# Designing a minibinder against the Teetrevirus HNS binding protein

The site on the Teetrevirus HNS binding protein posed a mixed chemical problem. An exposed strand edge offered backbone hydrogen bonds, while the helices beside it presented hydrophobic side chains bordered by glutamates. A binder had to pair with the strand, cover the greasy surface and accommodate the acidic rim. All structures and binding effects described here were computed, and only experiments could confirm them.

Target sequence: MGMNKQLKVTFNVTATMSDEQEAEFVQTLKEMAKNPKRGPYFDNILVAALTNGPEGAFEQMLKQGLREFVKEELGKECARSVDEFILKVAPAKVEVIR

Starting binder: MRKKLTEEEKEEIMRELFREALEQVKNTGEGEPVRVKIRGITITVDGLSPVFVVILAMYINKYFLFAASEVN

Here is the predicted structure of the unmutated complex.
Amino acid sequence: MGMNKQLKVTFNVTATMSDEQEAEFVQTLKEMAKNPKRGPYFDNILVAALTNGPEGAFEQMLKQGLREFVKEELGKECARSVDEFILKVAPAKVEVIR
Amino acid sequence: MRKKLTEEEKEEIMRELFREALEQVKNTGEGEPVRVKIRGITITVDGLSPVFVVILAMYINKYFLFAASEVN
């Protein structure tokens, strides 16, 4: 009989964007809005921008970056370790603290 | 006239940013929140090692880093 445990891991992230970088960020979003080949990464951020303005777009950018980080650096690395035990990582749940 | 960056040039830029970010965090004390700044975005993370925080910061910046250069 094997042992099986489920764990919840959390870590907190605070992110700020300088005024100068905010200007570039907004300009990039405007350019991506006109780019027919922009892809779903920017589509999701542009939807957030339309819904909640630049702050919403920044939140979405952070969420997508965090989700990709967990998937690529934790999920796929753990999947390679199969001989001694199995560790699986669920997709990240990212919650914005307001 | 501007040239688009090659994949090799993009990789070199990413490596330099990664190296610079590692310098920012190399003296972070054990148990302290890790702070790193890339392209005017500063993140502070509690609960991850310094190297992972740098990697996270790179994932946050990944697609925006070259978006403007493709247009310019």
């Amino acid at each position: 009989m094997g042992m099986n445990k489920q764990l919840k891991v959390t870590f907190n992230v605070t992110a700020t964007m300088s005024d100068e970088q905010e200007a570039e960020f907004v300009q990039t979003l405007k350019e991506m809005a006109k780019n027919p080949k922009r892809g779903p990464y920017f589509d999701n951020i542009l939807v957030a921008a339309l819904t909640n303005g630049p702050e919403g777009a920044f939140e979405q950018m952070l969420k997508q970056g965090l989700r990709e980080f967990v998937k690529e650096e934790l999920g796929k690395e753990c999947a390679r370790s199969v001989d001694e035990f199995i560790l699986k990582v669920a997709p990240a749940k990212v919650e914005v603290i307001r | 006239m501007r040239k688009k960056l090659t994949e090799e040039e993009k990789e070199e830029i990413m490596r330099e940013l990664f190296r610079e970010a590692l310098e920012q965090v190399k003296n972070t004390g054990e148990g302290e929140p890790v702070r790193v700044k890339i392209r005017g975005i500063t993140i502070t993370v509690d609960g991850l090692s310094p190297v992972f925080v740098v990697i996270l910061a790179m994932y946050i910046n990944k697609y925006f880093l070259f978006a403007a250069s493709e247009v310019n």

The 72-residue binder began with its second strand paired against target residues N12 to S18 and its second helix lying across the target helices. Each step mutated the parent, meaning the best binder so far.

## Step 1: R39->N, L56->V, I60->T, K62->Q

Relative to the parent, these mutations were predicted to disfavor complex formation. In the second helix, V56 still met target L66 and F69, and T60 still met target L62 and G65, but both offered less hydrocarbon. Q62 reduced a salt bridge with target E68 to a hydrogen bond, while loop residue 39 stayed marginal. Thinner packing and the lost charge pair could both have contributed.

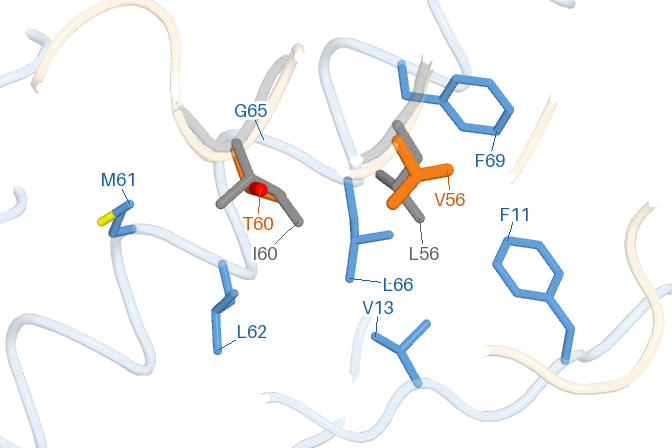
I60->T and L56->V near target L62, G65, L66 and F69, with old side chains gray, new ones orange and target residues blue. These views use one predicted model apiece and draw its polar contacts as dashes; the text goes by what most predictions agree on, which may be fewer bonds.

## Step 2: L48->F, L56->V, K62->A, V71->L

Together, these changes sharply decreased the computed affinity. Loop residue F48 kept target F11 but lost F69, V56 lost target L66, and A62 gave up the salt bridge to target E68. Binder D46 also lost its backbone bond to target N12. Near the C-terminus, L71 found new partners in target M32, N35, K37, R38 and F42, apparently too little compensation for the disturbed center.

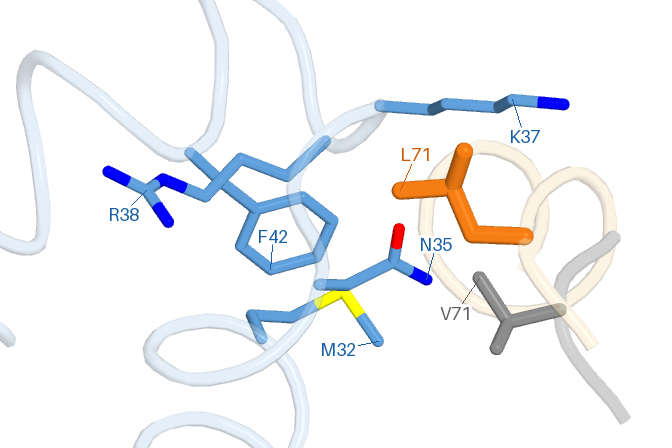
V71->L near target M32, N35, K37, R38 and F42, with the old binder laid onto the new pose.

## Step 3: N27->D, T28->V, R35->E, S49->P

All told, this variant was predicted to bind no differently, and the parent was kept. Binder positions 27, 28 and 49 lay in loops and 35 in the first strand. None engaged the target consistently before or after, which probably explained why even a charge reversal went unnoticed.

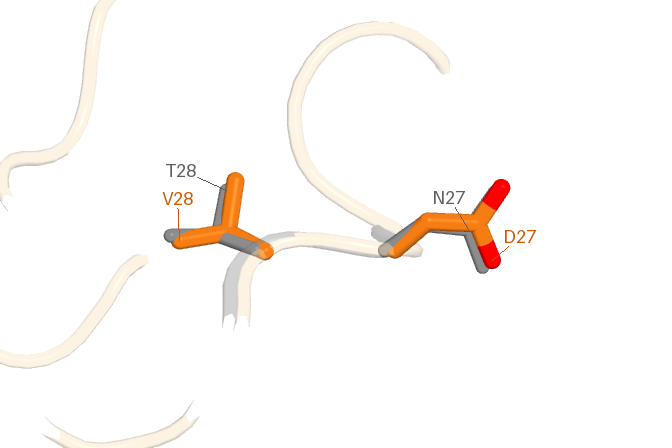
N27->D and T28->V, with no target residue close enough to be drawn.

## Step 4: E12->K, D46->E, I55->T, Y59->K

In the model, this variant performed on par with the parent and was not carried forward. K59 retained the tyrosine's neighbors and formed salt bridges with target E72 and E73; lysine suited this rim, offering a hydrocarbon stem for target F69 and a charged tip for the acids. T55 still touched target F69 and E73, but E46 lost the backbone bond to target N12, and K12 stayed outside the interface. Gains and losses may have cancelled.

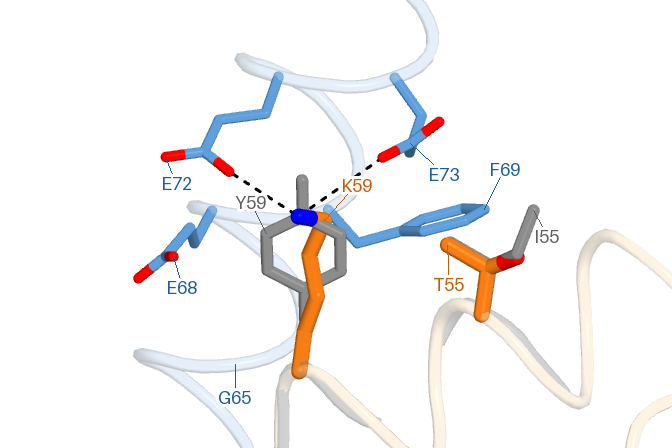
Y59->K and I55->T beside target E68, F69, E72 and E73.

## Step 5: F52->M, I60->V, Y63->I, F64->L

Adding these mutations was expected to weaken binding. At the end of the second helix, F64 had occupied a hydrophobic pocket of target F25, T28, L29, Y41, F42, I45 and M61, whereas leucine reached only F25 and M61. I63 could not reproduce the tyrosine's hydrogen bond to target E68, M52 lost target L74, and V60 lost target G65. The underfilled pocket was a plausible cause, though not an isolated one.

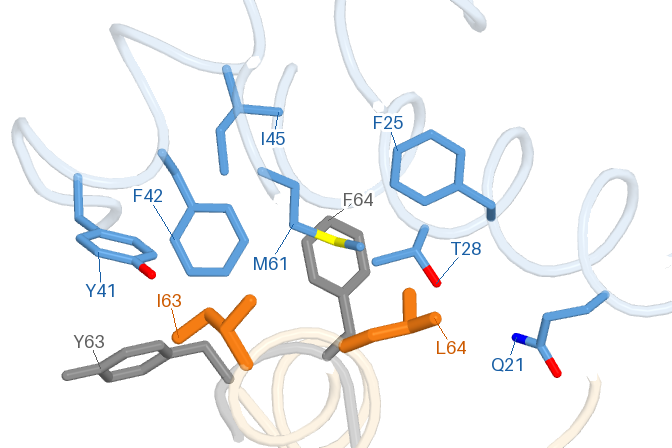
F64->L and Y63->I among target F25, T28, Y41, F42, I45 and M61.

## Step 6: R39->K, T44->M, F52->W, V71->I

The short version for this set was likely worse binding. The larger W52 added target E73 to its contacts, M44 preserved the backbone bond to target T14, and K39 and I71 remained peripheral. The losses appeared elsewhere: binder I41 left target F58 and M61, and binder Y63 lost its hydrogen bond to target E68. The bulky indole may have shifted the fit, but the contacts did not establish that.

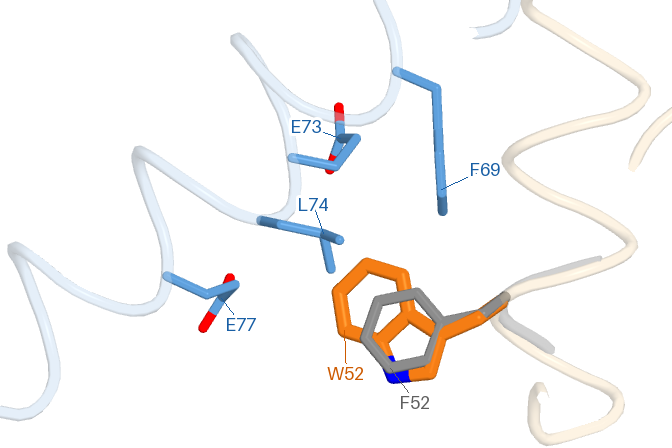
F52->W beside target F69, E73, L74 and E77.

## Step 7: T44->I, F52->M, L56->A, V71->A

Relative to the parent, this combination was predicted to favor complex formation, and it became the new parent. M52 and A56 both stayed against target F69, although they lost target L74 and L66, respectively. I44 kept the backbone bond to target T14, and A71 only grazed the target. Meanwhile, binder I43 gained target V13 and binder I60 picked up target L66.

Less bulk may have let the helix and strand settle more closely. Yet F52->M and the shortening of residue 56 to valine had both appeared in losing variants, so no single mutation could claim the credit.

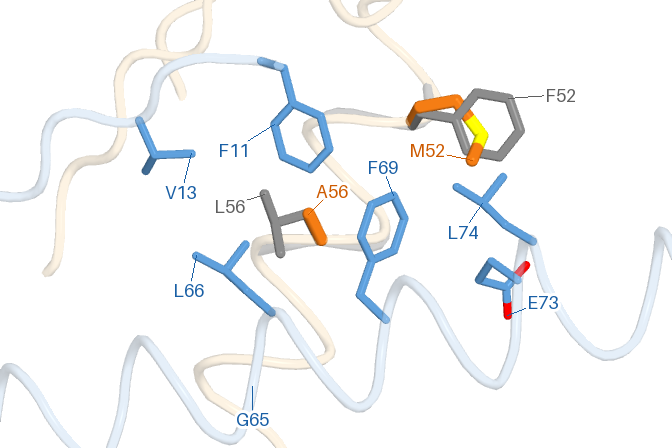
L56->A and F52->M near target L66, F69, E73 and L74.

## Step 8: I44->V, L48->N, F64->M, N72->Q

These changes greatly decreased the modelled affinity. Polar N48 abandoned target F11 and F69, which leucine had bridged, and M64 lost target L29, Y41 and I45 in the pocket. V44 kept its backbone bond, but binder D46 lost its own, and terminal Q72 made no lasting contact. Hydrophobic anchoring had thinned at both ends of the helix, which probably accounted for much of the drop.

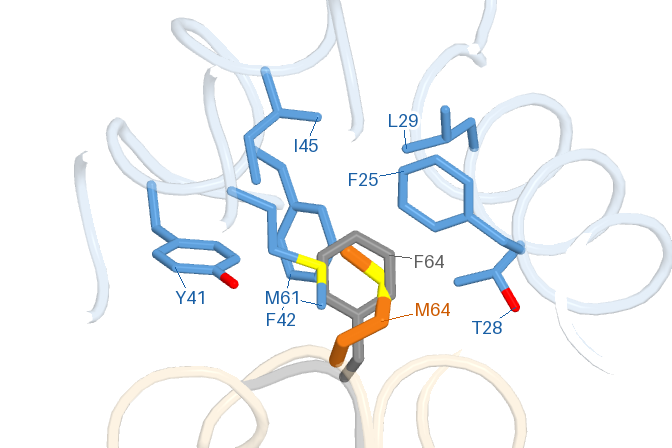
F64->M among target F25, T28, L29, Y41, F42, I45 and M61.

## Step 9: G40->S, I41->T, L48->W, M52->W

All told, this variant was predicted to bind far more weakly. Just before the second strand, G40 had made a backbone bond to target S18; serine lost it and touched target Q21 instead. T41 kept target F58 but released M17 and M61, a nonpolar patch poorly suited to a hydroxyl. Both tryptophans reached target F69, yet binder D46 came unpaired from target N12. The strand seemed to have loosened at both ends.

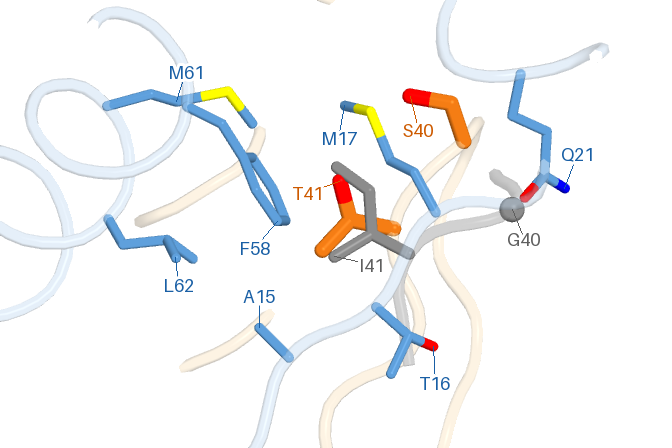
I41->T and G40->S near target M17, Q21, F58 and M61.

## Step 10: K4->R, M14->K, I55->K, A68->Q

Against the target, this variant was computed to perform better, and it replaced the parent. In the second helix, K55 preserved isoleucine's contacts with target F69 and E73 while adding a salt bridge to E73. Loop residue Q68 reached target E31, where alanine had made no contact. R4 and K14 stayed away from the interface. Adding a charge pair without sacrificing packing was the most appealing explanation, although Q68 could have shared in the gain.

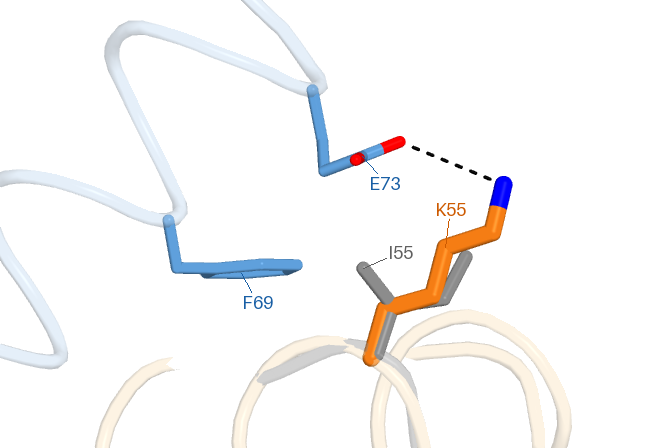
I55->K beside target F69 and E73.

## Step 11: D46->M, L48->M, K55->N, Y59->Q

Introducing these mutations was expected to make binding weaker. N55 gave up the salt bridge to target E73, and Q59 retained only target F69, losing the glutamates that tyrosine had touched. M48 kept leucine's partners, but M46 lost the backbone bond to target N12. Since that bond had vanished in step 4 without net cost, the retreat from the acidic rim seemed the likelier cause.

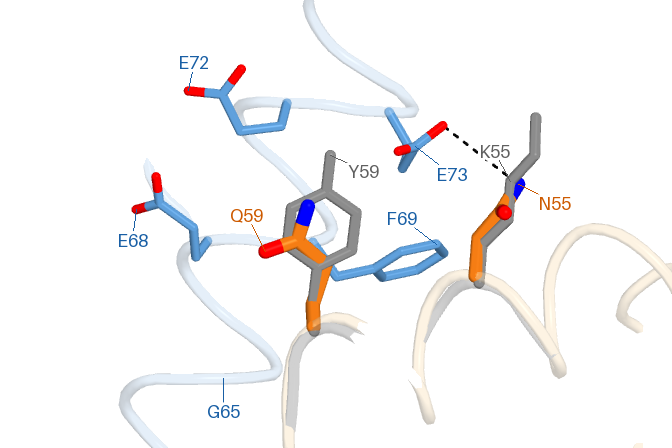
Y59->Q and K55->N near target E68, F69, E72 and E73.

## Step 12: N27->D, R39->A, Y59->S, Y63->I

Here the verdict was likely much worse binding. In this parent, binder R39 formed a salt bridge with target E24, which alanine removed; neighboring G40 also lost its bond to target S18. S59 was too short to reach the glutamates, and I63 traded its hydrogen bond to target E68 for contacts with target T28 and M32. With D27 still remote, the combined loss of polar partners was the probable explanation.

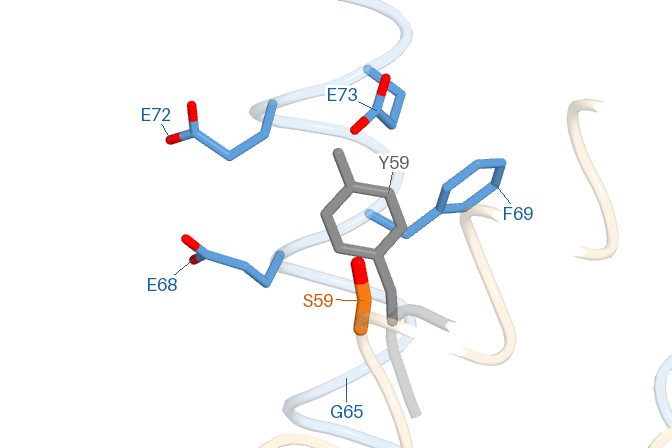
Y59->S near target G65, E68, F69, E72 and E73.

## Step 13: T42->Y, I43->H, F64->Y, Q68->N

Relative to the parent, this set was predicted to strongly disfavor complex formation. No reliable binding arrangement emerged, so new contacts could not be assigned. In the parent, T42 had paired with target T16, I43 had covered target V13 and A15, and Q68 had touched target E31. Putting histidine on that nonpolar strand face, or a hydroxyl into the pocket at binder position 64, might have buried unsatisfied polar groups.

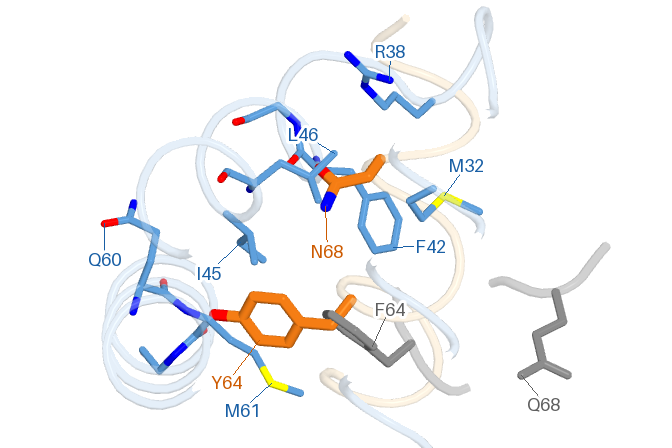
F64->Y and Q68->N with the variant laid onto the parent's pose, near target M32, R38, F42, I45 and M61.

## Step 14: I43->L, Y59->R, Y63->I, F64->L

These substitutions lowered the predicted affinity by a wide margin. R59 formed salt bridges with target E68 and E73, but also approached the like charge of target K76. L43 lost target V13, and L64 retained only target F25. I63 moved against target I45 and M61 while surrendering the hydrogen bond to target E68. New charge pairs apparently could not offset the loss of both aromatic rings at the helix end.

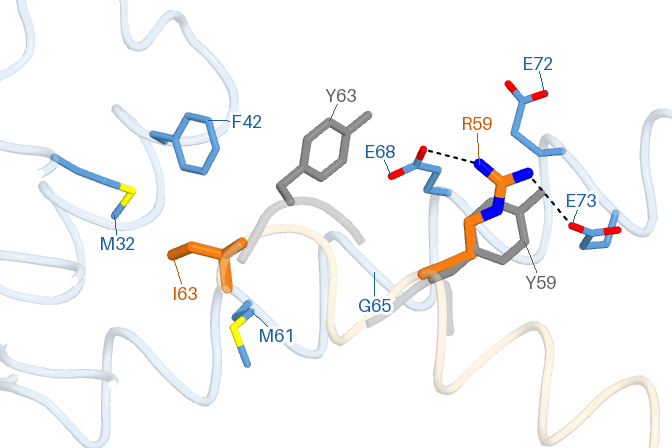
Y59->R and Y63->I near target M32, F42, M61, E68, E72 and E73.

## Step 15: R39->N, T42->I, K55->M, F64->A

Overall, the model had this variant binding much more weakly. A64 left the pocket vacant, and neighboring Y63 lost target E68. N39 exchanged the salt bridge with target E24 for a backbone-mediated hydrogen bond to target Q21, while M55 kept its packing but lost the charge pair with target E73. I42 preserved strand pairing, leaving the empty pocket and missing salt bridges as the likely culprits.

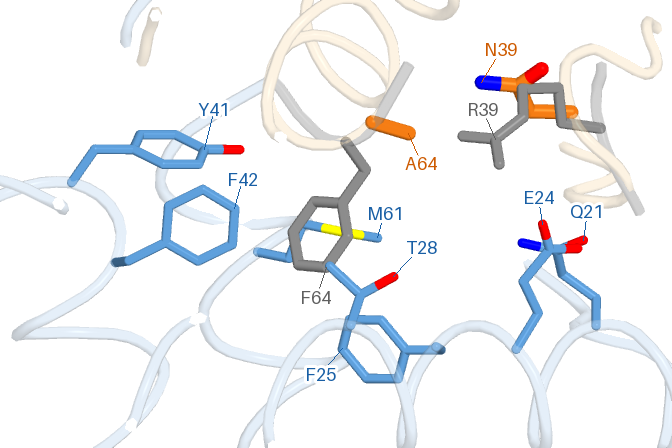
F64->A and R39->N near target Q21, E24, F25, Y41, F42 and M61.

## Step 16: I60->Y, K62->H, F64->M, A67->W

This variant performed far worse than the parent in the prediction. Y60 kept isoleucine's partners, and loop residue W67 spread across target T28, E31, M32, N35 and F42. However, M64 held only target F25, T28 and M61, and both H62 and Y63 disengaged from target E68. As in step 2, extra contact at the periphery did not seem to repay losses in the center.

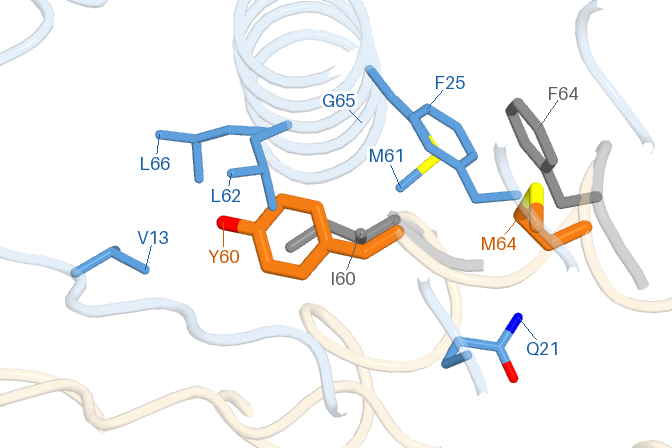
F64->M and I60->Y near target F25, M61, L62, G65 and L66.

## Step 17: I41->V, T42->I, A56->P, A67->I

Adding these mutations was expected to weaken binding severely, and the complex could not be modelled with confidence. Proline at 56, where alanine had met target F69, probably distorted the second helix, and valine at 41 would have had less reach toward target M17, F58 and M61. Any contribution from I42 in the strand or I67 in the loop remained unresolved.

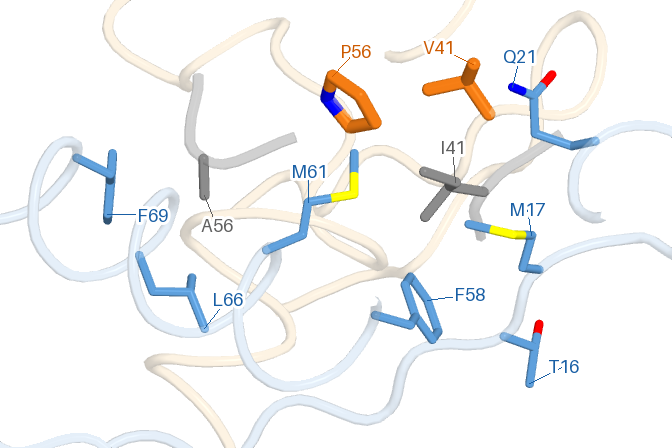
I41->V and A56->P with the variant laid onto the parent's pose, near target M17, F58, M61, L66 and F69.

## The final design

The best binder came from step 10 and carried T44->I, F52->M, L56->A and V71->A from step 7, plus K4->R, M14->K, I55->K and A68->Q. It was predicted to bind far better than the start, with a confidently modelled interface in which M52 also reached target L74.

Final binder: MRKRLTEEEKEEIKRELFREALEQVKNTGEGEPVRVKIRGITIIVDGLSPVMVVKAAMYINKYFLFAQSEAN

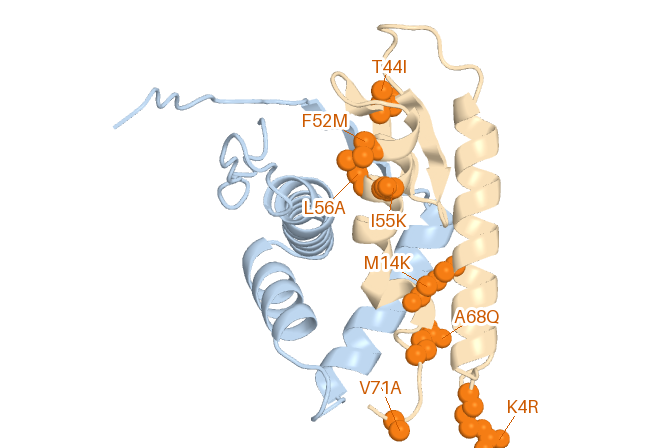
The final complex, with the target pale blue, the binder pale orange and side chains that differ from the start as orange spheres.

## What this target wants

The predictions favored a binder strand paired with target N12 to S18, entered through G40 and presenting hydrophobic I41, I43 and V45 to the target. They also favored L48 across target F11 and F69, I60 against target L62 and L66, and phenylalanine at 64 in the pocket around target F25, F42 and M61. Every variant replacing F64 fared worse, although each carried other mutations. Flexible methionine at 52 and small alanine at 56 fitted beside target F69.

At the acidic rim, the predictions favored long basic side chains and tyrosine hydroxyls: binder R39 for target E24, K55 and Y59 for target E73, and K62 and Y63 for target E68. Lysine at 59 also appeared tolerable. The changes to avoid, by the same predictions, were short or polar replacements for the hydrophobic anchors, removal of the rim's charge pairs, proline within the binding helix, and peripheral bulk gained at the expense of central packing.